User: What surface does this nanobody cover on its target, a phosphate-dependent exonuclease from Pseudomonadota?

Target sequence: MRQSGRKSNQLRPISLELSPLIHAEGSCLIKIGNTHVMCSATCETTVPPFLRGQNRGWITAEYGMIPGSTSNRIKREVALGKQGGRTQEIQRLIGRVMRCVINLQKLGERQIIIDCDVINADGGTRTSAITGSYIALHLAIRLLMKKRILKVNTLISQIAAISCGIYR

Starting nanobody: QVQLQESGGGLVQAGGSLRLSCAASGSISDDYIRGWYRQAPGKQRELLASIMDAGIIIYADSVKDRFTISRDNAKNTVYLQINSLKPEDTAVYYCNSFEFLGYTDYPEYWGQGTQVTVSS

In silico complex, binder last:
């Protein structure tokens, strides 16, 4: 369901700024209408404890909104001492979707950390974060292959359909 | 707050089978990583099987052809079918769940364990 005040069949302008972050292996500032989300993918050689010794990778996602991203300033969750349930739900969804589009066994003993930060919230932040995360992941995998850290492309085919597959 | 309860252990003859169950109470979702471990006397706890989101299942090589993990989401229960049991499978069997709260924030929940004893 799209944000209140918009019909579900109305498309919003989409723009992408690729690799705005110099340190992450992949990054993307996705803009859909007035909704702007910074997404990044960072590769690590540590895996969560449930994968230790299993020679298999993982993707973990984190999601947040900067305080000025909404019409009423929101407090940082660090200052509140806990994440809200909506934040936890969204980041688990992002992680699950990203794990579905990558071959974790071919990733090897590596973890990719997806970070999504909502800069402007104007509806569709979940969809924007998922789309931007995929783009950041794609860029990170390409860089790792260019550096010969990954020998094969670990992304599952039909990735161009992530905007269509998530929408299907 | 998640609490895990194993059941289904006991004494069994070599070649036999058991079905272990791990019921979860509290707020648990399908996104949790659910697993089975065992610890034999004098040995470290070892992973046997894990079931994850997106249909990902992992088995330790030592039990891959004899053990099967499954879950029933309606009952919040994970099962471990253990077949063709050998005396070497004698151990305390533990179920485990991990919750994803964030990067490096993986709260871990363990059951009390259930004894499996395989006689020759």
């Amino acid at each position: 369901m799209r944000q209140s005040g918009r019909k579900s069949n109305q498309l919003r302008p989409i723009s992408l700024e690729l690799s705005p972050l110099i340190h992450a292996e992949g990054s993307c500032l996705i803009k859909i209408g007035n909704t702007h989300v910074m997404c990044s993918a960072t590769c690590e050689t540590t895996v969560p404890p449930f994968l230790r010794g299993q020679n298999r990778g993982w993707i973990t996602a984190e999601y947040g909104m900067i305080p000025g991203s909404t019409s009423n300033r929101i407090k940082r969750e660090v200052a509140l001492g806990k994440q809200g349930g909506r934040t936890q739900e969204i980041q688990r969804l992002i992680g699950r979707v990203m794990r579905c589009v990558i071959n974790l066994q071919k990733l090897g003993e590596r973890q990719i950390i997806i970070d999504c930060d909502v800069i402007n919230a104007d509806g569709g932040t979940r969809t924007s974060a998922i789309t931007g995360s995929y783009i950041a992941l794609h860029l990170a995998i390409r860089l790792l292959m260019k550096k010969r850290i990954l020998k094969v492309n670990t992304l599952i085919s039909q990735i161009a359909a992530i905007s269509c597959g998530i929408y299907r | 707050q998640v609490q895990l309860q194993e059941s289904g252990g006991g004494l069994v003859q070599a070649g036999g089978s058991l079905r272990l169950s791990c019921a979860a109470s509290g707020s648990i979702s399908d996104d949790y990583i659910r697993g089975w471990y065992r610890q034999a006397p004098g040995k470290q706890r070892e992973l046997l099987a894990s079931i994850m989101d997106a249909g990902i299942i992992i088995y330790a090589d030592s039990v891959k052809d004899r053990f099967t993990i499954s879950r029933d989401n309606a009952k919040n229960t994970v099962y471990l079918q253990i077949n063709s049991l050998k005396p070497e499978d004698t151990a305390v069997y533990y179920c485990n769940s991990f919750e994803f709260l964030g990067y490096t924030d993986y709260p871990e929940y363990w059951g009390q364990g259930t004894q499996v004893t395989v006689s020759s």

Model: It covers a helical patch around target Pro49 and Phe50, the strand from Trp58 to Glu62, and a helix carrying Arg92, Arg96 and Arg99. Numbering runs sequentially along each chain, without an antibody scheme. All structures and outcomes here come from computation, not laboratory measurement.

User: What does the first round, Asp53Glu + Phe98Asn + Tyr106Trp, do to the nanobody?

Model: It is predicted to weaken binding greatly. Originally, Asp53 in CDR2 forms a salt bridge with target Arg99, while in CDR3, Phe98 rests on target Pro49 and Phe50, and Tyr106 on Pro48 and Pro49. The variant has no reliable pose, and no single change can be blamed.

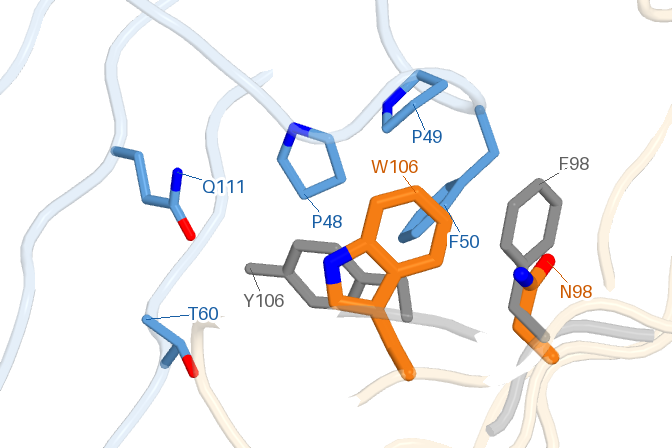
Tyr106Trp and Phe98Asn near target Pro48, Pro49 and Phe50, with old side chains gray, new ones orange and target residues blue. Throughout, dashed lines are the polar contacts of just the one model drawn; the text goes by what most predictions agree on, which may be fewer bonds.

User: What about Phe100Tyr?

Model: This is predicted to weaken binding. Phe100 in CDR3 lies against target Phe50 and Trp58. Tyrosine instead meets Thr60 and Arg92 and hydrogen-bonds to the Ala61 backbone. The new polar contact apparently fails to repay the lost aromatic packing.

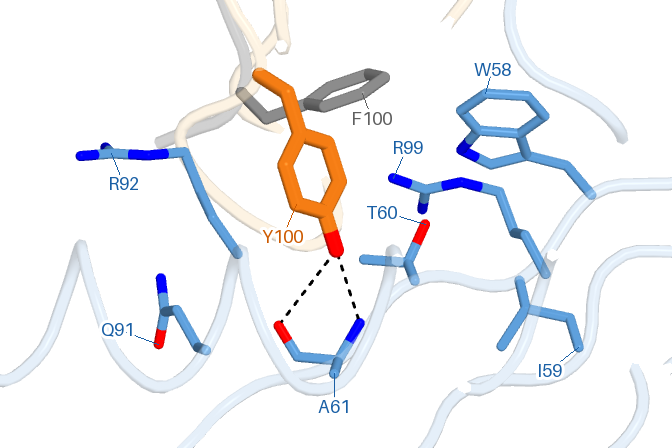
Phe100Tyr near target Trp58, Thr60, Ala61 and Arg92.

User: And Ile33Leu, in CDR1?

Model: The swap is predicted to weaken binding sharply. Ile33 sits against target Phe50 and Trp58, and with leucine the nanobody cannot be placed confidently. Both are equally large and hydrophobic, so isoleucine's branching close to the backbone may matter.

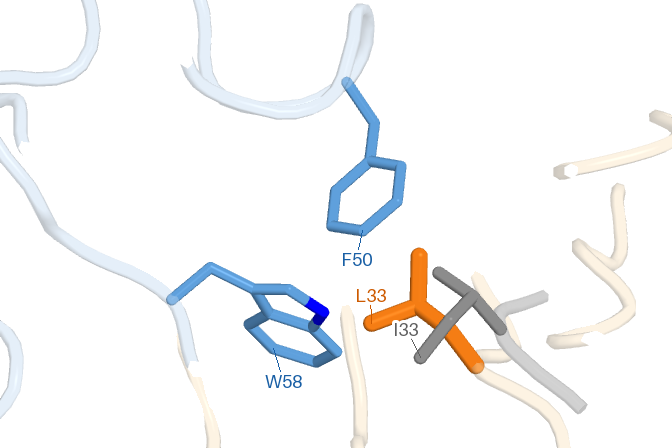
Ile33Leu beside target Phe50 and Trp58.

User: How does Tyr103Lys fare?

Model: It is predicted to weaken binding. Tyr103 in CDR3 touches target Glu44, Glu62 and Ile113, hydrogen-bonding to Glu44 and, through its backbone, to Glu62. Lysine could in principle pair with those glutamates, but no dependable pose emerges to explain the result.

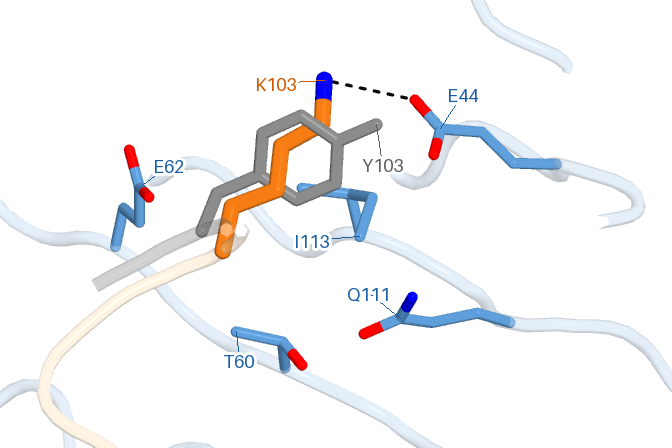
Tyr103Lys near target Glu44, Glu62 and Ile113.

User: What happens with Tyr106Leu?

Model: Leucine is predicted to weaken binding severely, and its pose is uncertain. Tyr106 lies on target Pro48 and Pro49. Prolines stack well against flat aromatic rings, which leucine probably cannot imitate.

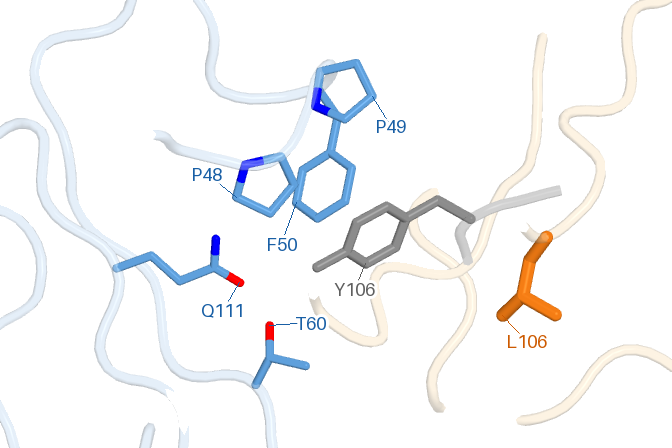
Tyr106Leu, laid onto the earlier design's pose, near target Pro48, Pro49 and Phe50.

User: And Asp53Tyr?

Model: This change is predicted to weaken binding by a wide margin. Asp53 rests against target Arg96 and pairs with Arg99. No trustworthy pose results, but replacing a negative charge with a bulky neutral ring plausibly suits those arginines poorly.

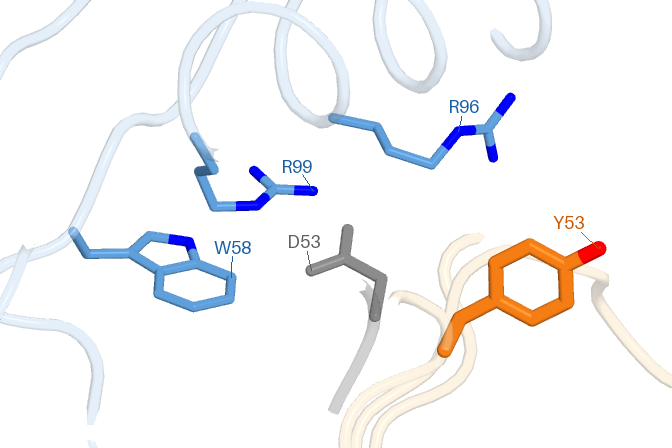
Asp53Tyr, laid onto the earlier design's pose, near target Arg96 and Arg99.

User: What comes of Tyr32Phe + Met52Trp + Ile58Asn?

Model: Together they are predicted to weaken binding greatly. Tyr32 in CDR1 has no lasting target contact. In CDR2, Met52 nestles against target Phe50, Leu51 and Trp58, and Ile58 against Gln54 and Arg56. Crowding from tryptophan or lost packing from asparagine could contribute, but the pose is unreliable and the effects cannot be separated.

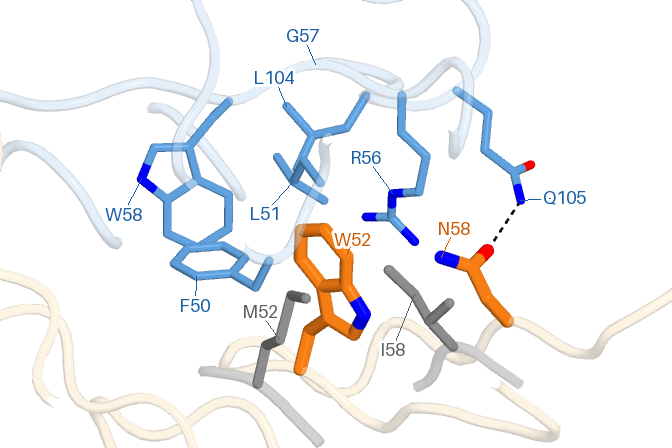
Met52Trp and Ile58Asn near target Phe50, Leu51, Arg56 and Trp58.

User: How about Tyr103Arg?

Model: Arginine is predicted to weaken binding, so the starting nanobody remains the best design so far. It forms a salt bridge with target Glu44 and still touches Ile113, but loses tyrosine's contacts with Glu62. Complementary charge seems insufficient here.

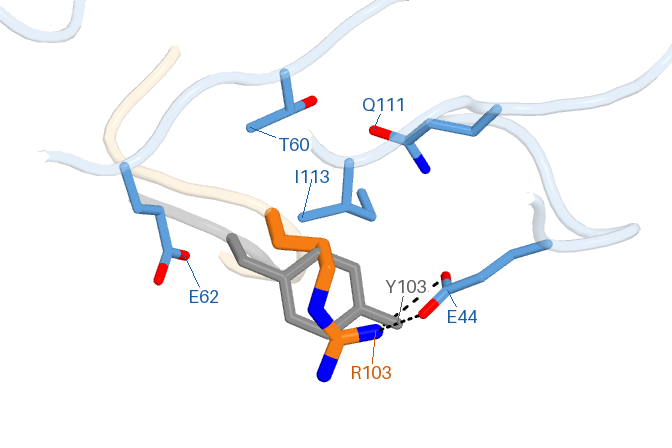
Tyr103Arg near target Glu44, Glu62 and Ile113.

User: And Tyr103Gly?

Model: Glycine is predicted to strengthen binding, and this becomes the best design so far. Tyrosine's contacts with target Glu44, Glu62 and Ile113 give way to backbone hydrogen bonds with Thr60 and Ala61. Having no side chain may let CDR3 settle against the strand in a way tyrosine, lysine and arginine do not.

Elsewhere, binder Phe100 gains packing on target Arg92, and Leu101 on Gln88. Target Arg96 switches its salt bridge from binder Asp31 to Asp53, and binder Tyr106 loses Pro49.

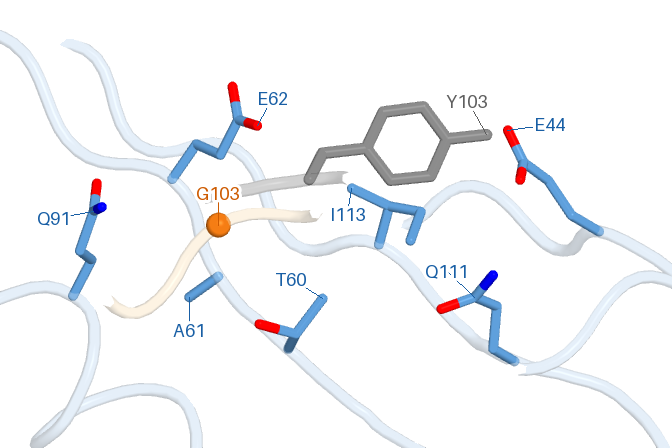
Tyr103Gly near target Glu44, Thr60, Ala61 and Glu62.

User: With Gly103 in place, what does Thr104Ala do?

Model: It is predicted to weaken binding, so threonine stays. Thr104 in CDR3 hydrogen-bonds to target Glu62 and leans on Ile113, whereas alanine keeps only a backbone bond to Glu62. Threonine's hydroxyl and methyl groups seem well matched to this acidic and hydrophobic pair.

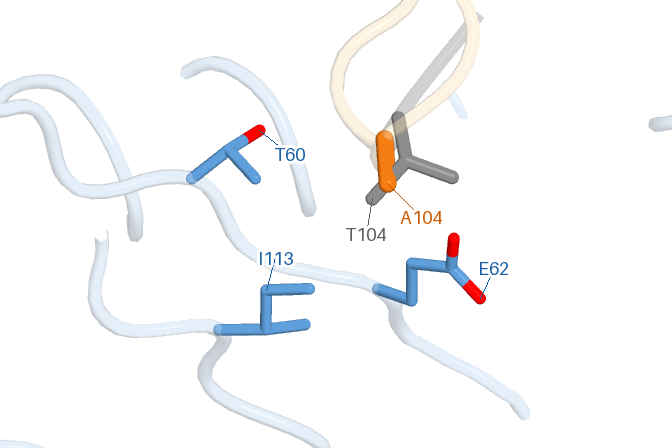
Thr104Ala near target Thr60, Glu62 and Ile113.

User: What about Asp53Glu + Ile56Ser + Tyr106Trp?

Model: This combination is predicted to strengthen binding and joins Gly103 in the best design so far. Asp53 pairs with target Arg96, while the longer glutamate reaches both Arg96 and Arg99. Ile56 in CDR2 only grazes Arg99, and serine makes no stable contact. Tyr106 lies on target Pro48 and Phe50 and hydrogen-bonds to Trp58; the broader tryptophan covers all of these plus Pro49.

None earns individual credit. Glu53 and Trp106 also appear in round one, so that loss may reflect Asn98 or the different surrounding sequence.

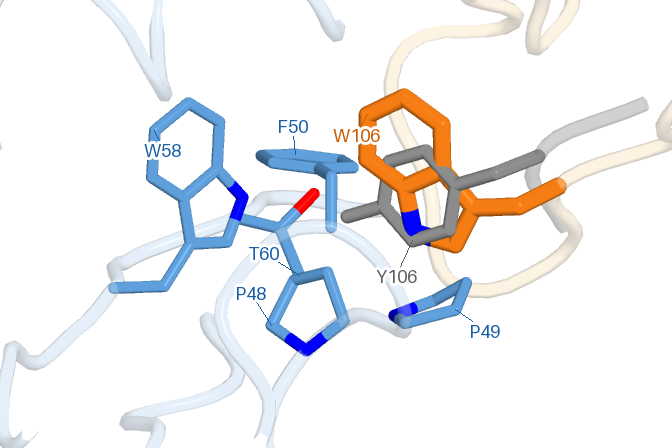
Tyr106Trp near target Pro48, Pro49, Phe50 and Trp58.

User: From there, how does Phe98Asn + Phe100Tyr + Glu108Asp fare?

Model: The set is predicted to weaken binding greatly and is dropped. Phe98 covers target Pro49 and Phe50, but the small, polar asparagine merely brushes Phe50. Tyr100 stays against target Arg92, losing phenylalanine's backbone bond to it and gaining a hydrogen bond to Arg99. Position 108 in CDR3 has no regular target contact either way.

Binder Asp31 and Ile33 gain packing, but binder Gly102 loses its bonds to target Thr60 and Ala61. Both lost hydrophobic cover and a loosened loop could contribute.

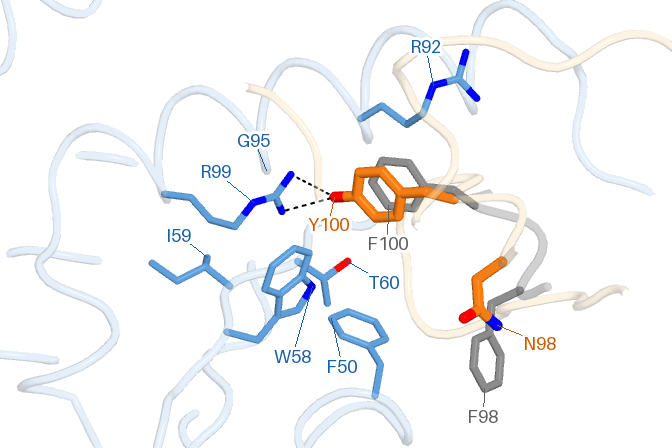
Phe100Tyr and Phe98Asn near target Phe50, Trp58, Arg92 and Arg99.

User: And Asp30Gly?

Model: Predicted binding is essentially unchanged, and the change is not kept. Neither residue at this CDR1 position holds a contact with the target.

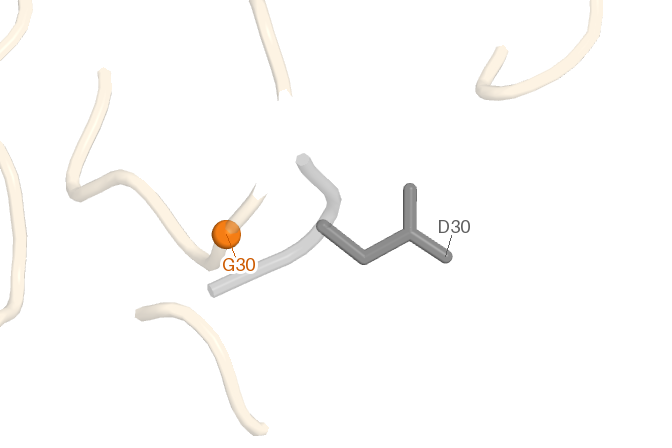
Asp30Gly, with the old binder laid onto the new pose and no target residue close enough to draw.

User: What does Glu108Asp do alone?

Model: It leaves predicted binding about the same, and glutamate stays. Neither side chain engages the target consistently, which suggests that the loss in round twelve comes from Asn98, Tyr100 or both.

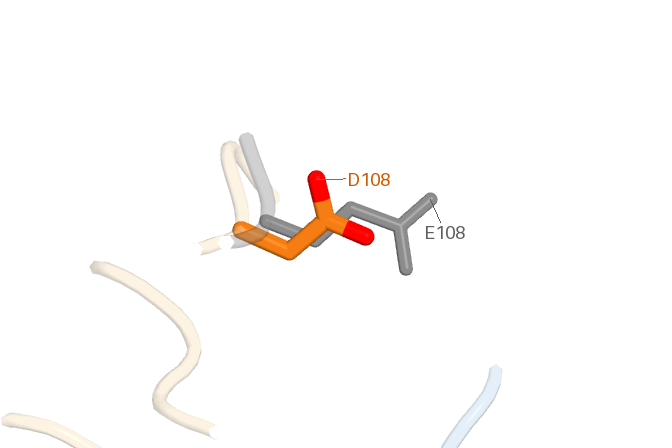
Glu108Asp, with no target residue close enough to draw.

User: And Phe100Tyr + Leu101Val + Thr104Gly?

Model: These CDR3 changes are predicted to weaken binding heavily. Tyr100 keeps the backbone bond to target Arg92 but shifts its packing to Thr60 and Glu62, hydrogen-bonding to the latter. Leu101 rests on target Gln88 and bonds through its backbone to Gln91, whereas the shorter valine only skims that area. Gly104 loses threonine's hold on target Glu62 and Ile113.

Binder Asp31 and Ile33 gain contacts, but Gly102 and Gly103 lose their bonds to the strand. The loop seems to come unseated, though no change is isolated.

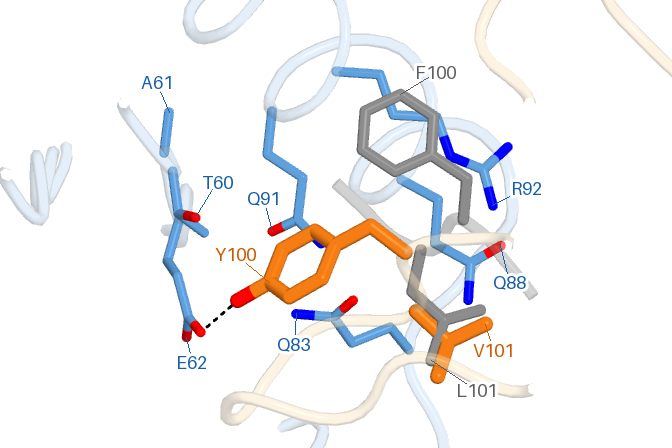
Phe100Tyr and Leu101Val near target Thr60, Glu62, Gln88, Gln91 and Arg92.

User: Which design is best overall, and what does this target want?

Model: The round eleven design, carrying Asp53Glu + Ile56Ser + Tyr103Gly + Tyr106Trp, is predicted to bind far more strongly than the start, with moderate confidence in its interface.

Final nanobody: QVQLQESGGGLVQAGGSLRLSCAASGSISDDYIRGWYRQAPGKQRELLASIMEAGSIIYADSVKDRFTISRDNAKNTVYLQINSLKPEDTAVYYCNSFEFLGGTDWPEYWGQGTQVTVSS

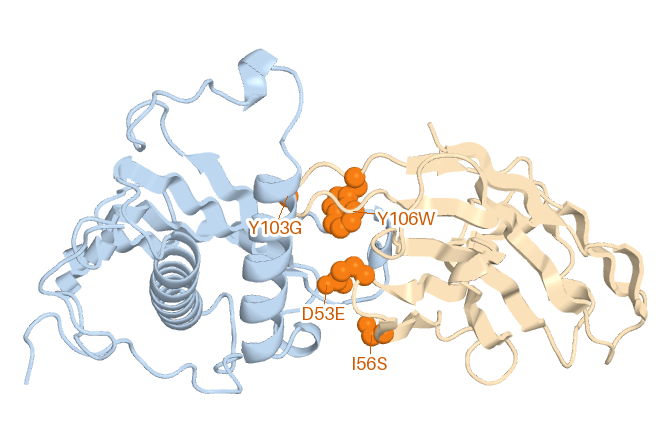
The whole final complex, target pale blue and binder pale orange, with side chains that differ from the start as orange spheres.

The predictions favor hydrophobic cover around target Phe50 from binder Ile33, Met52, Phe98 and an aromatic at 106. They favor an acid at binder 53 facing target Arg96 and Arg99, with binder Asp31 pairing with Arg92. Along the target strand, they favor glycines at binder 102 and 103 for backbone bonding, then Thr104 for target Glu62 and Ile113. Binder Phe100 and Leu101 hold the neighboring helix.

They disfavor leucine at binder 33 or 106, tyrosine at 53 or 100, long basic side chains at 103, and trimming Thr104. Asn98 is suspect, though never tested alone, while the changes at 30 and 108 make little difference.